# Mutating a minibinder against MESH1

The target is guanosine-3',5'-bis(diphosphate) 3'-pyrophosphohydrolase MESH1.

Target sequence: MDSDAALLLEAADFAAFKHRDQRRKDTNSTPYINHPIGVARILSHEGGVTDIKVLQAALLHDTVEDTDTTLEELEAKFGEAVAGIVREVTDDKSLPKQERKRLQVEHAPHCSPQAKLVKLADKLYNLRDLNRCTPVGWNTERVQEYFVWASEVVKGLKGTNSALEGKLEDLFREAFNSDGKATRLYC

Starting binder: MTLDELYEKTIEAYNYAEDGSEFLYYAEELFLPRMEKLGGKANPKEKEYLRIVEQVVYFEKNGYEYDR

Here is the predicted structure of the unmutated complex.
Amino acid sequence: MDSDAALLLEAADFAAFKHRDQRRKDTNSTPYINHPIGVARILSHEGGVTDIKVLQAALLHDTVEDTDTTLEELEAKFGEAVAGIVREVTDDKSLPKQERKRLQVEHAPHCSPQAKLVKLADKLYNLRDLNRCTPVGWNTERVQEYFVWASEVVKGLKGTNSALEGKLEDLFREAFNSDGKATRLYC
Amino acid sequence: MTLDELYEKTIEAYNYAEDGSEFLYYAEELFLPRMEKLGGKANPKEKEYLRIVEQVVYFEKNGYEYDR
């Protein structure tokens, strides 16, 4: 029987290996692993989430979508509950990007509370990242479209975690009430 | 077209094209060869264009997505 600390380290070690060659699209080419770690940290430190299965799922949430990891591999290593949460937050990459984005909006209200937590933290991380530093090559319209799309996804997640939802609402209010200030390019 | 215009079309293709082929055509077949001919004569703005396009080509070719 492993401690919660050991379980977190097991998921982080797995994700760090799977993402080892991947980078964020920021100006510093930040190692990709910073994203799932940051999502898990938002859940624990800002959302008050202590459920180890949710925290592990956050650390693992992009492994199936962005690496050669399969849901079968995750289930074998981390159990059905963790793999199930990751399944709920994994897009079908055989579909075009715009269809995947539309489906995230459509499916958001129907996913489990645990998957909703991961999705809230994931959107909060990415929106903060966009505010801090516009992804390389993105124009103002693309940043604005991301905020609009993210706000539609988050509408379907309401009622899940008031702390995280409040922080997201603050970001959306700033973005939409500042007459384009949130779409200004940074870095 | 001017280099400024070519850069803008290249970045527009990156932002709006459904797949990467249009962007890679503008970047690798039109923009980058033009920058190679310019060489050390590029001014600071043009050097920044090159830095951005090379980074975006790298991201496009390595297949990871930011938008999720």

All structures and effects on binding described here are computed predictions, not measurements.

## Y16L/F59M/R68A

Q: What does Y16L/F59M/R68A do to the starting binder, our first template?

A: Predicted affinity is about unchanged. The binder loses Tyr16's hydrogen bond to target Asn139 and its terminal Arg68's salt bridges to target Asp62, Glu65 and Asp66. Met59 keeps Phe59's contact with target Lys25 but not Val136. Binder Glu60 gains a salt bridge to Lys25, but the contacts don't explain why so much loss is tolerated. The template stays.

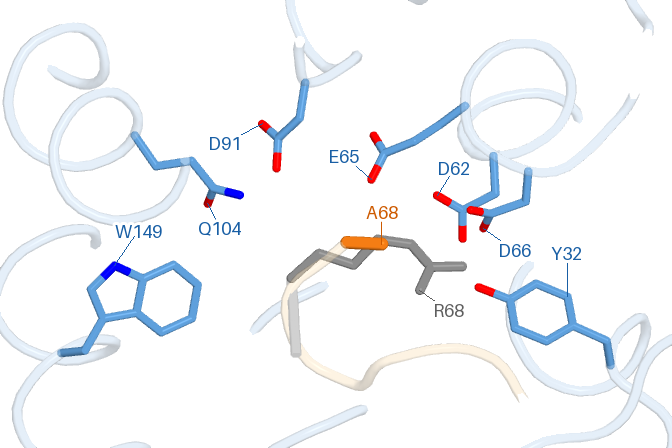
R68A near target Tyr32, Asp62, Glu65 and Asp66, with the old side chain gray, the new one orange and target residues blue. The close-ups each come from a single predicted structure, whose polar contacts are dashed; the text goes by what most predictions agree on, which may be fewer bonds.

## F59W/Y64F

Q: How does the aromatic pair F59W/Y64F fare?

A: It is a poorer predicted binder, with no reliable placement on the target. In the template, Phe59 rests against target Lys25 and Val136, while Tyr64 hydrogen-bonds to the target backbone from Arg23 to Lys25. Tryptophan's bulk or the missing hydroxyl could be responsible. Neither mutation is kept.

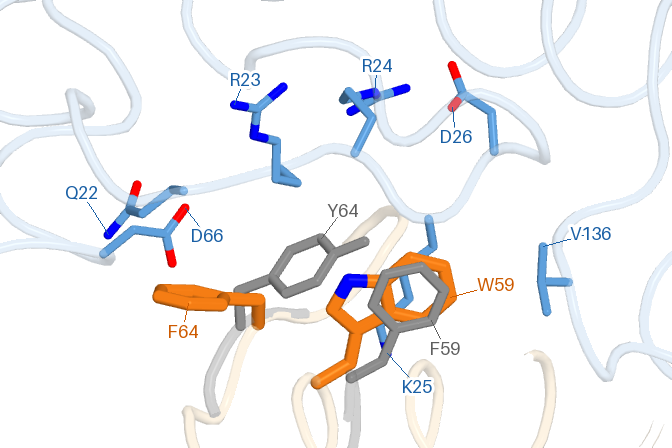
F59W and Y64F with target Arg23, Arg24, Lys25 and Val136.

## A17D/E65D

Q: What follows from placing aspartates in two loops with A17D/E65D?

A: Predicted affinity rises. Binder Glu65 formed a salt bridge with target Arg100 but sat near the target's own Glu65. The shorter Asp65 pairs with target Lys97 instead, plausibly easing the repulsion. Binder Asp17, like the alanine before it, makes no lasting contact, though its contribution can't be excluded. This mutant becomes the template.

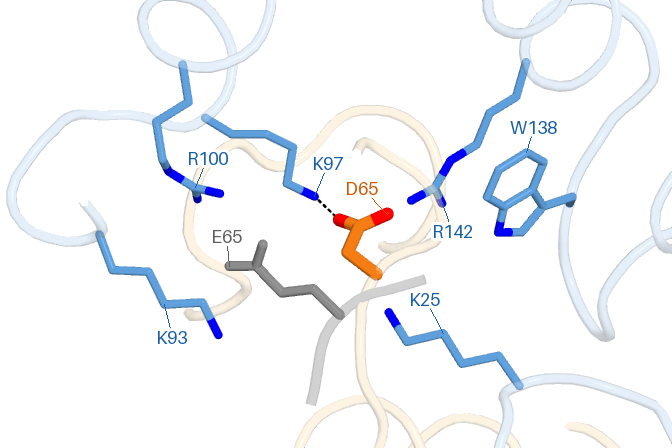
E65D with target Lys97 and Arg100.

## A42P/F59N

Q: Does A42P/F59N change anything?

A: Predicted affinity holds roughly steady. Binder loop position 42 is away from the interface with either residue. On helix 3, Asn59 keeps contact with target Lys25 while giving up Phe59's contacts with Arg24 and Val136, suggesting that the ring is dispensable. The template is unchanged.

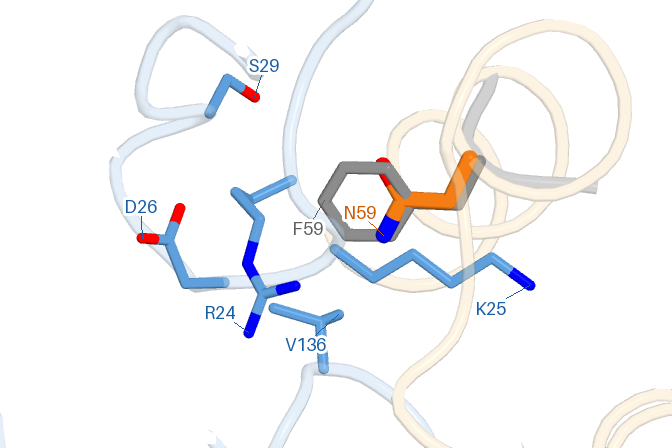
F59N beside target Arg24, Lys25 and Val136.

## N15Q/V56Y/Y64W

Q: What about three larger side chains, N15Q/V56Y/Y64W?

A: This is expected to be a far weaker binder, and its position on the target is uncertain. The template's Asn15, on helix 1, hydrogen-bonds to the backbone of target Gly137 and Asn139. Its Val56 sits against target Val136, and its Tyr64 against Arg24 and Tyr32. Extra bulk could disturb any of these fits, so all three mutations are dropped.

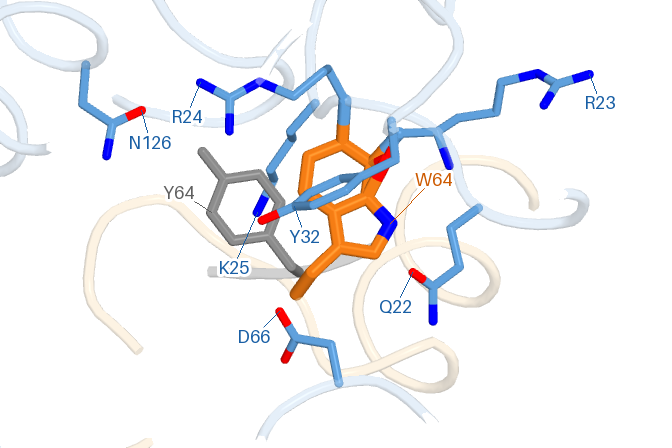
Y64W with target Arg24, Lys25 and Tyr32.

## V57A/D65E

Q: What happens with V57A/D65E, which restores the binder's original glutamate?

A: Predicted affinity falls. Asp65's salt bridge with target Lys97 gives way to glancing contacts with Lys25 and Lys97, and neighboring binder Tyr66 loses touch with target Asn126. That fits a preference for the shorter acid, although V57A, outside the interface, might also unsettle helix 3. The template stays.

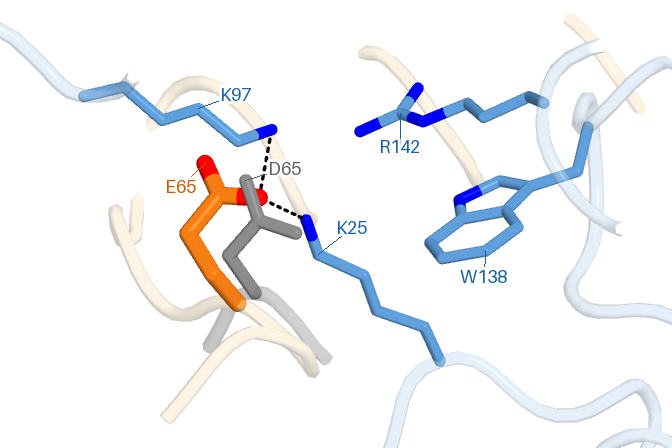
D65E near target Lys25 and Lys97.

## E18Q/I52V/F59K

Q: How does E18Q/I52V/F59K compare with the template?

A: It is inferior by the score. Binder Gln18 hydrogen-bonds to target Gln98, which Glu18 only brushed, and Lys59 adds hydrogen bonds to target Ser29 and the Asp26 backbone. Val52 loses Ile52's faint contact with target Val136. The contacts don't readily explain the drop, though a positive charge beside target Lys25 may be unfavorable. Nothing is carried forward.

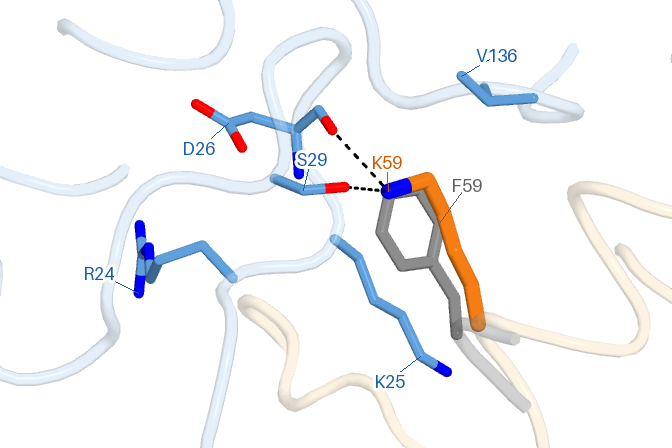
F59K with target Lys25, Asp26, Ser29 and Val136.

## Y14M/Y58H/R68L

Q: Where does Y14M/Y58H/R68L leave the design?

A: Predicted affinity decreases sharply, and no dependable complex emerges. The mutant replaces Tyr14, which lies against target Gly137, Tyr58, which meets target Arg23, and Arg68 with its salt bridges. Since an earlier mutant tolerated R68A, losing that charge may not be the whole explanation. The template is retained.

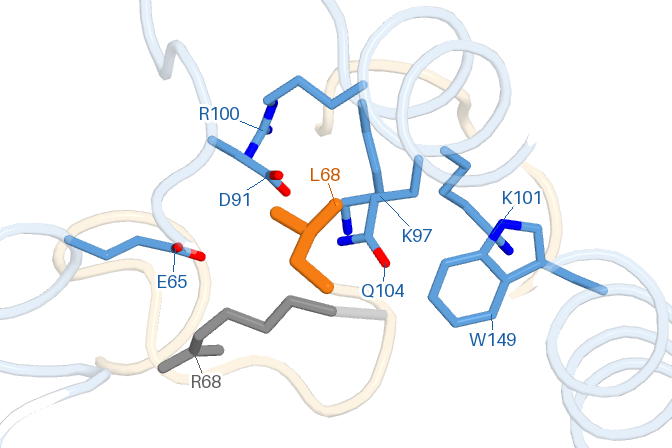
R68L with target Glu65, Asp91, Arg100 and Gln104.

## N15S/Y64F/D65E

Q: How do the conservative swaps N15S/Y64F/D65E turn out?

A: The mutant is a much poorer predicted binder, without a trustworthy pose. Serine may be too short for binder Asn15's hydrogen bonds to the target backbone. Y64F and D65E have each appeared in a lower-ranked mutant too, but never alone, so the cause remains open. All are discarded.

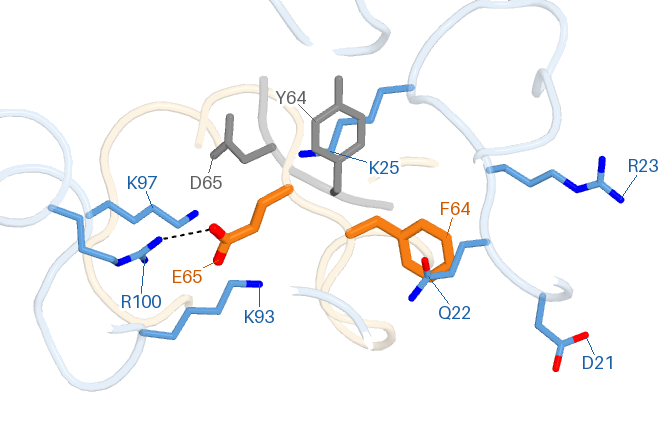
Y64F and D65E with target Arg23, Lys25, Lys97 and Arg100.

## E36R/F59N/Y64D

Q: What is the effect of E36R/F59N/Y64D?

A: Predicted affinity increases. Binder Asp64 trades tyrosine's packing against target Arg24 and Tyr32 for salt bridges with Lys25 and Arg142. Next door, binder Asp65 now pairs with Arg24 and hydrogen-bonds to the Lys25 backbone.

Asn59 again touches only Lys25, and Arg36 on helix 2 makes no lasting contact. Matching an acid to this basic patch is therefore the likeliest source of the gain, though it isn't isolated. All three mutations enter the template.

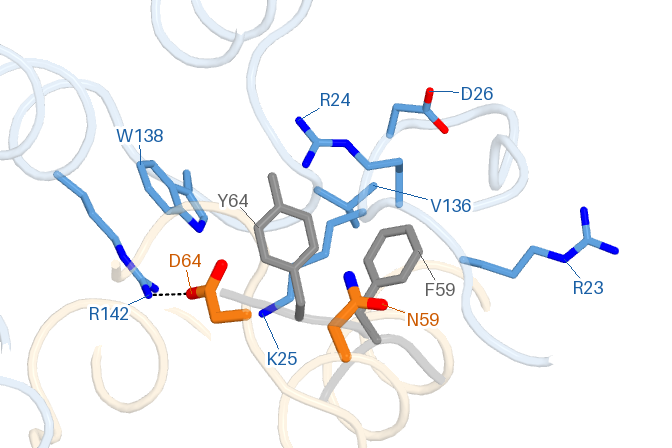
Y64D and F59N with target Arg24, Lys25, Val136 and Arg142.

## I11Y/D64A/R68E

Q: What comes of I11Y/D64A/R68E?

A: It is far inferior by the score and cannot be placed with confidence. Alanine cannot make binder Asp64's salt bridges, and Glu68 puts an acid where arginine faced target Asp62, Glu65 and Asp66. Tyr11 adds bulk where isoleucine only grazed target Gly137. Either charge change could plausibly hurt, and the template stays.

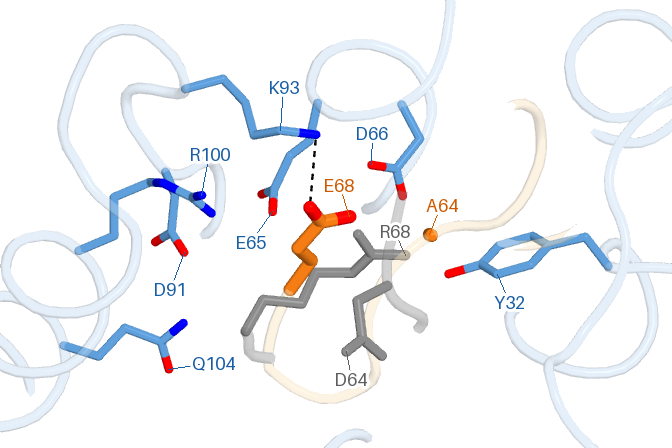
R68E and D64A with target Tyr32, Glu65, Asp66 and Arg100.

## Y58F/D65P/R68E

Q: And Y58F/D65P/R68E?

A: This mutant is expected to be a weaker binder. Pro65 still rests against target Arg24 and Lys25 but lacks Asp65's salt bridge and hydrogen bond. Glu68 loses arginine's acidic partners and only skims target Asp91, Arg100 and Gln104, as charge repulsion would suggest. Phe58 gives up a marginal contact with target Asp21. None is kept.

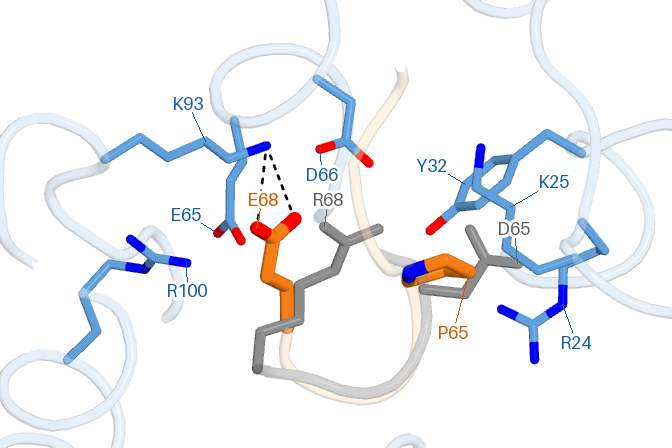
R68E and D65P with target Arg24, Lys25, Glu65 and Asp66.

## N15V/D64E/D65Q

Q: How does the template respond to N15V/D64E/D65Q?

A: Predicted affinity falls steeply, leaving no well-defined binding mode. Valine cannot make binder Asn15's side-chain hydrogen bonds, Glu64 keeps its charge but changes its reach, and Gln65 lacks the charge that paired with target Arg24. Any of these might matter. The template is unchanged.

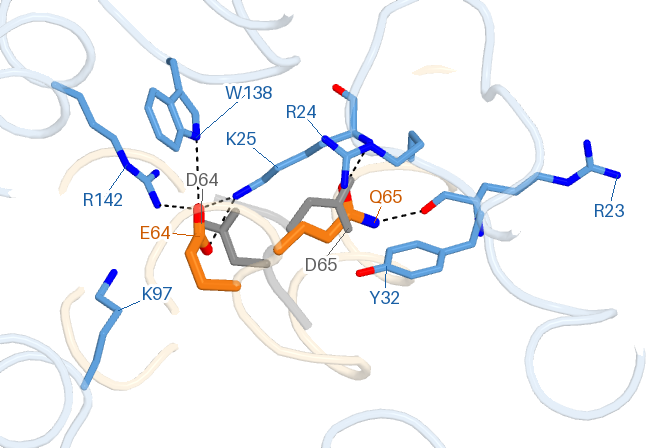
D65Q and D64E with target Arg24, Lys25, Lys97 and Arg142.

## E18D/L24Y/E60Q

Q: What does E18D/L24Y/E60Q do?

A: It is a far better predicted binder. Binder Glu18 lay against target Gln98, whereas Asp18 only grazes Lys97, and binder positions 24 and 60 make no lasting contact before or after.

The notable change is next door: binder Asp17 gains salt bridges to target Lys97 and Lys101 and a hydrogen bond from its backbone to Gln98. Binder Tyr16 loses hydrogen bonds to target Asn139 and Glu141. Shortening residue 18 may let the loop settle against the lysines, though the other mutations could contribute. This becomes the template.

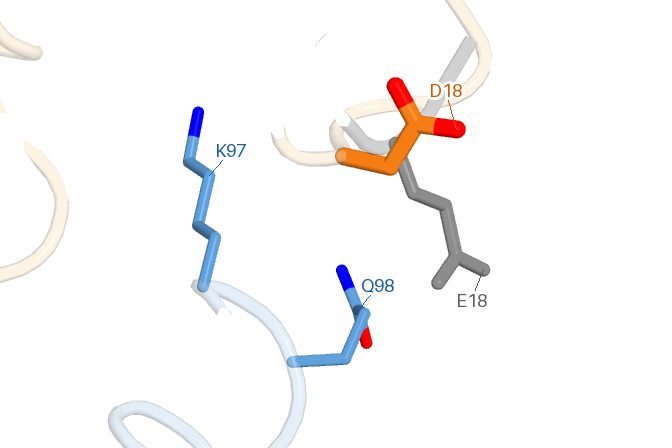
E18D beside target Lys97 and Gln98.

## N59W/N62Y

Q: What happens when N59W/N62Y puts two aromatics on helix 3?

A: Predicted affinity decreases greatly. Trp59 spreads across target Arg23, Arg24 and Lys25, where asparagine touched only Lys25, while Tyr62 loses Asn62's slight contact with that lysine. Binder Asp17 also loses its bonds to target Lys97, Gln98 and Lys101. The added bulk may shift the binder enough to break those more distant interactions. The template stays.

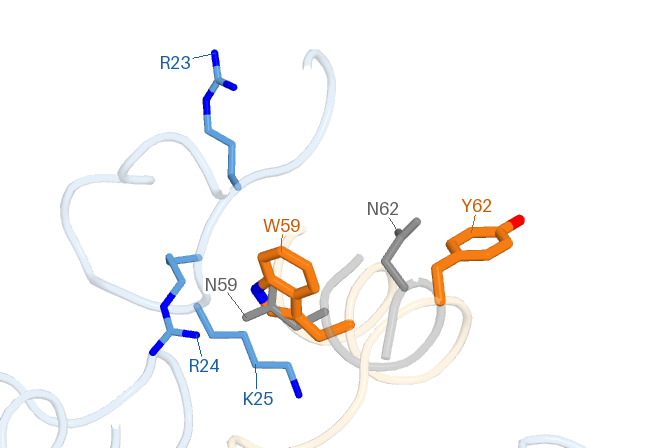
N59W and N62Y with target Arg23, Arg24 and Lys25.

## The resulting design

The best design carries A17D/E18D/L24Y/E36R/F59N/E60Q/Y64D/E65D. It is a far better predicted binder than the start, with a confidently modelled interface.

Final binder: MTLDELYEKTIEAYNYDDDGSEFYYYAEELFLPRMRKLGGKANPKEKEYLRIVEQVVYNQKNGDDYDR

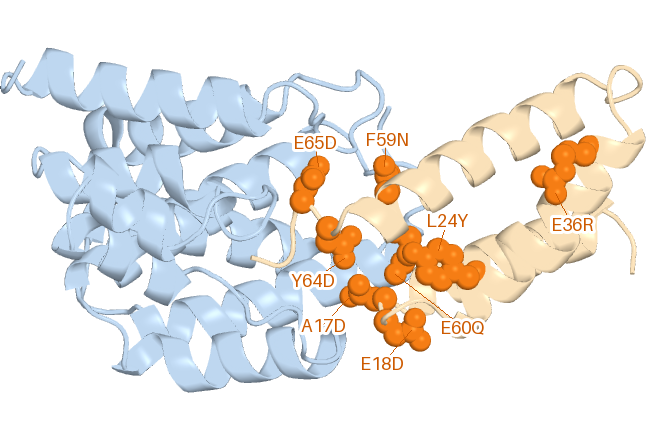
The final complex, with the target pale blue, the binder pale orange and side chains that differ from the start as orange spheres.

## What MESH1 wants from a binder

The predictions favor short acidic side chains facing the target's lysines and arginines. In the final complex, binder Asp17 pairs with target Lys97, Lys101 and Arg142, and Asp19 with Arg100. In the binder's tail, Asp64 pairs with Lys97 and Arg142, Asp65 with Arg24 and Lys25, and Asp67 with Lys97 and Lys101.

Binder Tyr66, never mutated, supplies an aromatic ring among target Leu130, Pro135, Trp138 and Tyr146, plus a hydrogen bond to Asp129. Binder Arg68 complements target Asp62, Glu65 and Asp66, although one mutant tolerated alanine there.

The target's loop from Val136 to Asn139 is met by binder Tyr14, Gln55, Val56 and Asn15, whose small amide bonds to the loop's backbone. Binder position 59 accepts phenylalanine, methionine or asparagine.

The predictions disfavor mutants that replace Asn15, put tryptophan or lysine at 59, lengthen or neutralize the aspartates at 64 and 65, or place an acid at 68. Because every mutation came with others, these are patterns rather than isolated effects.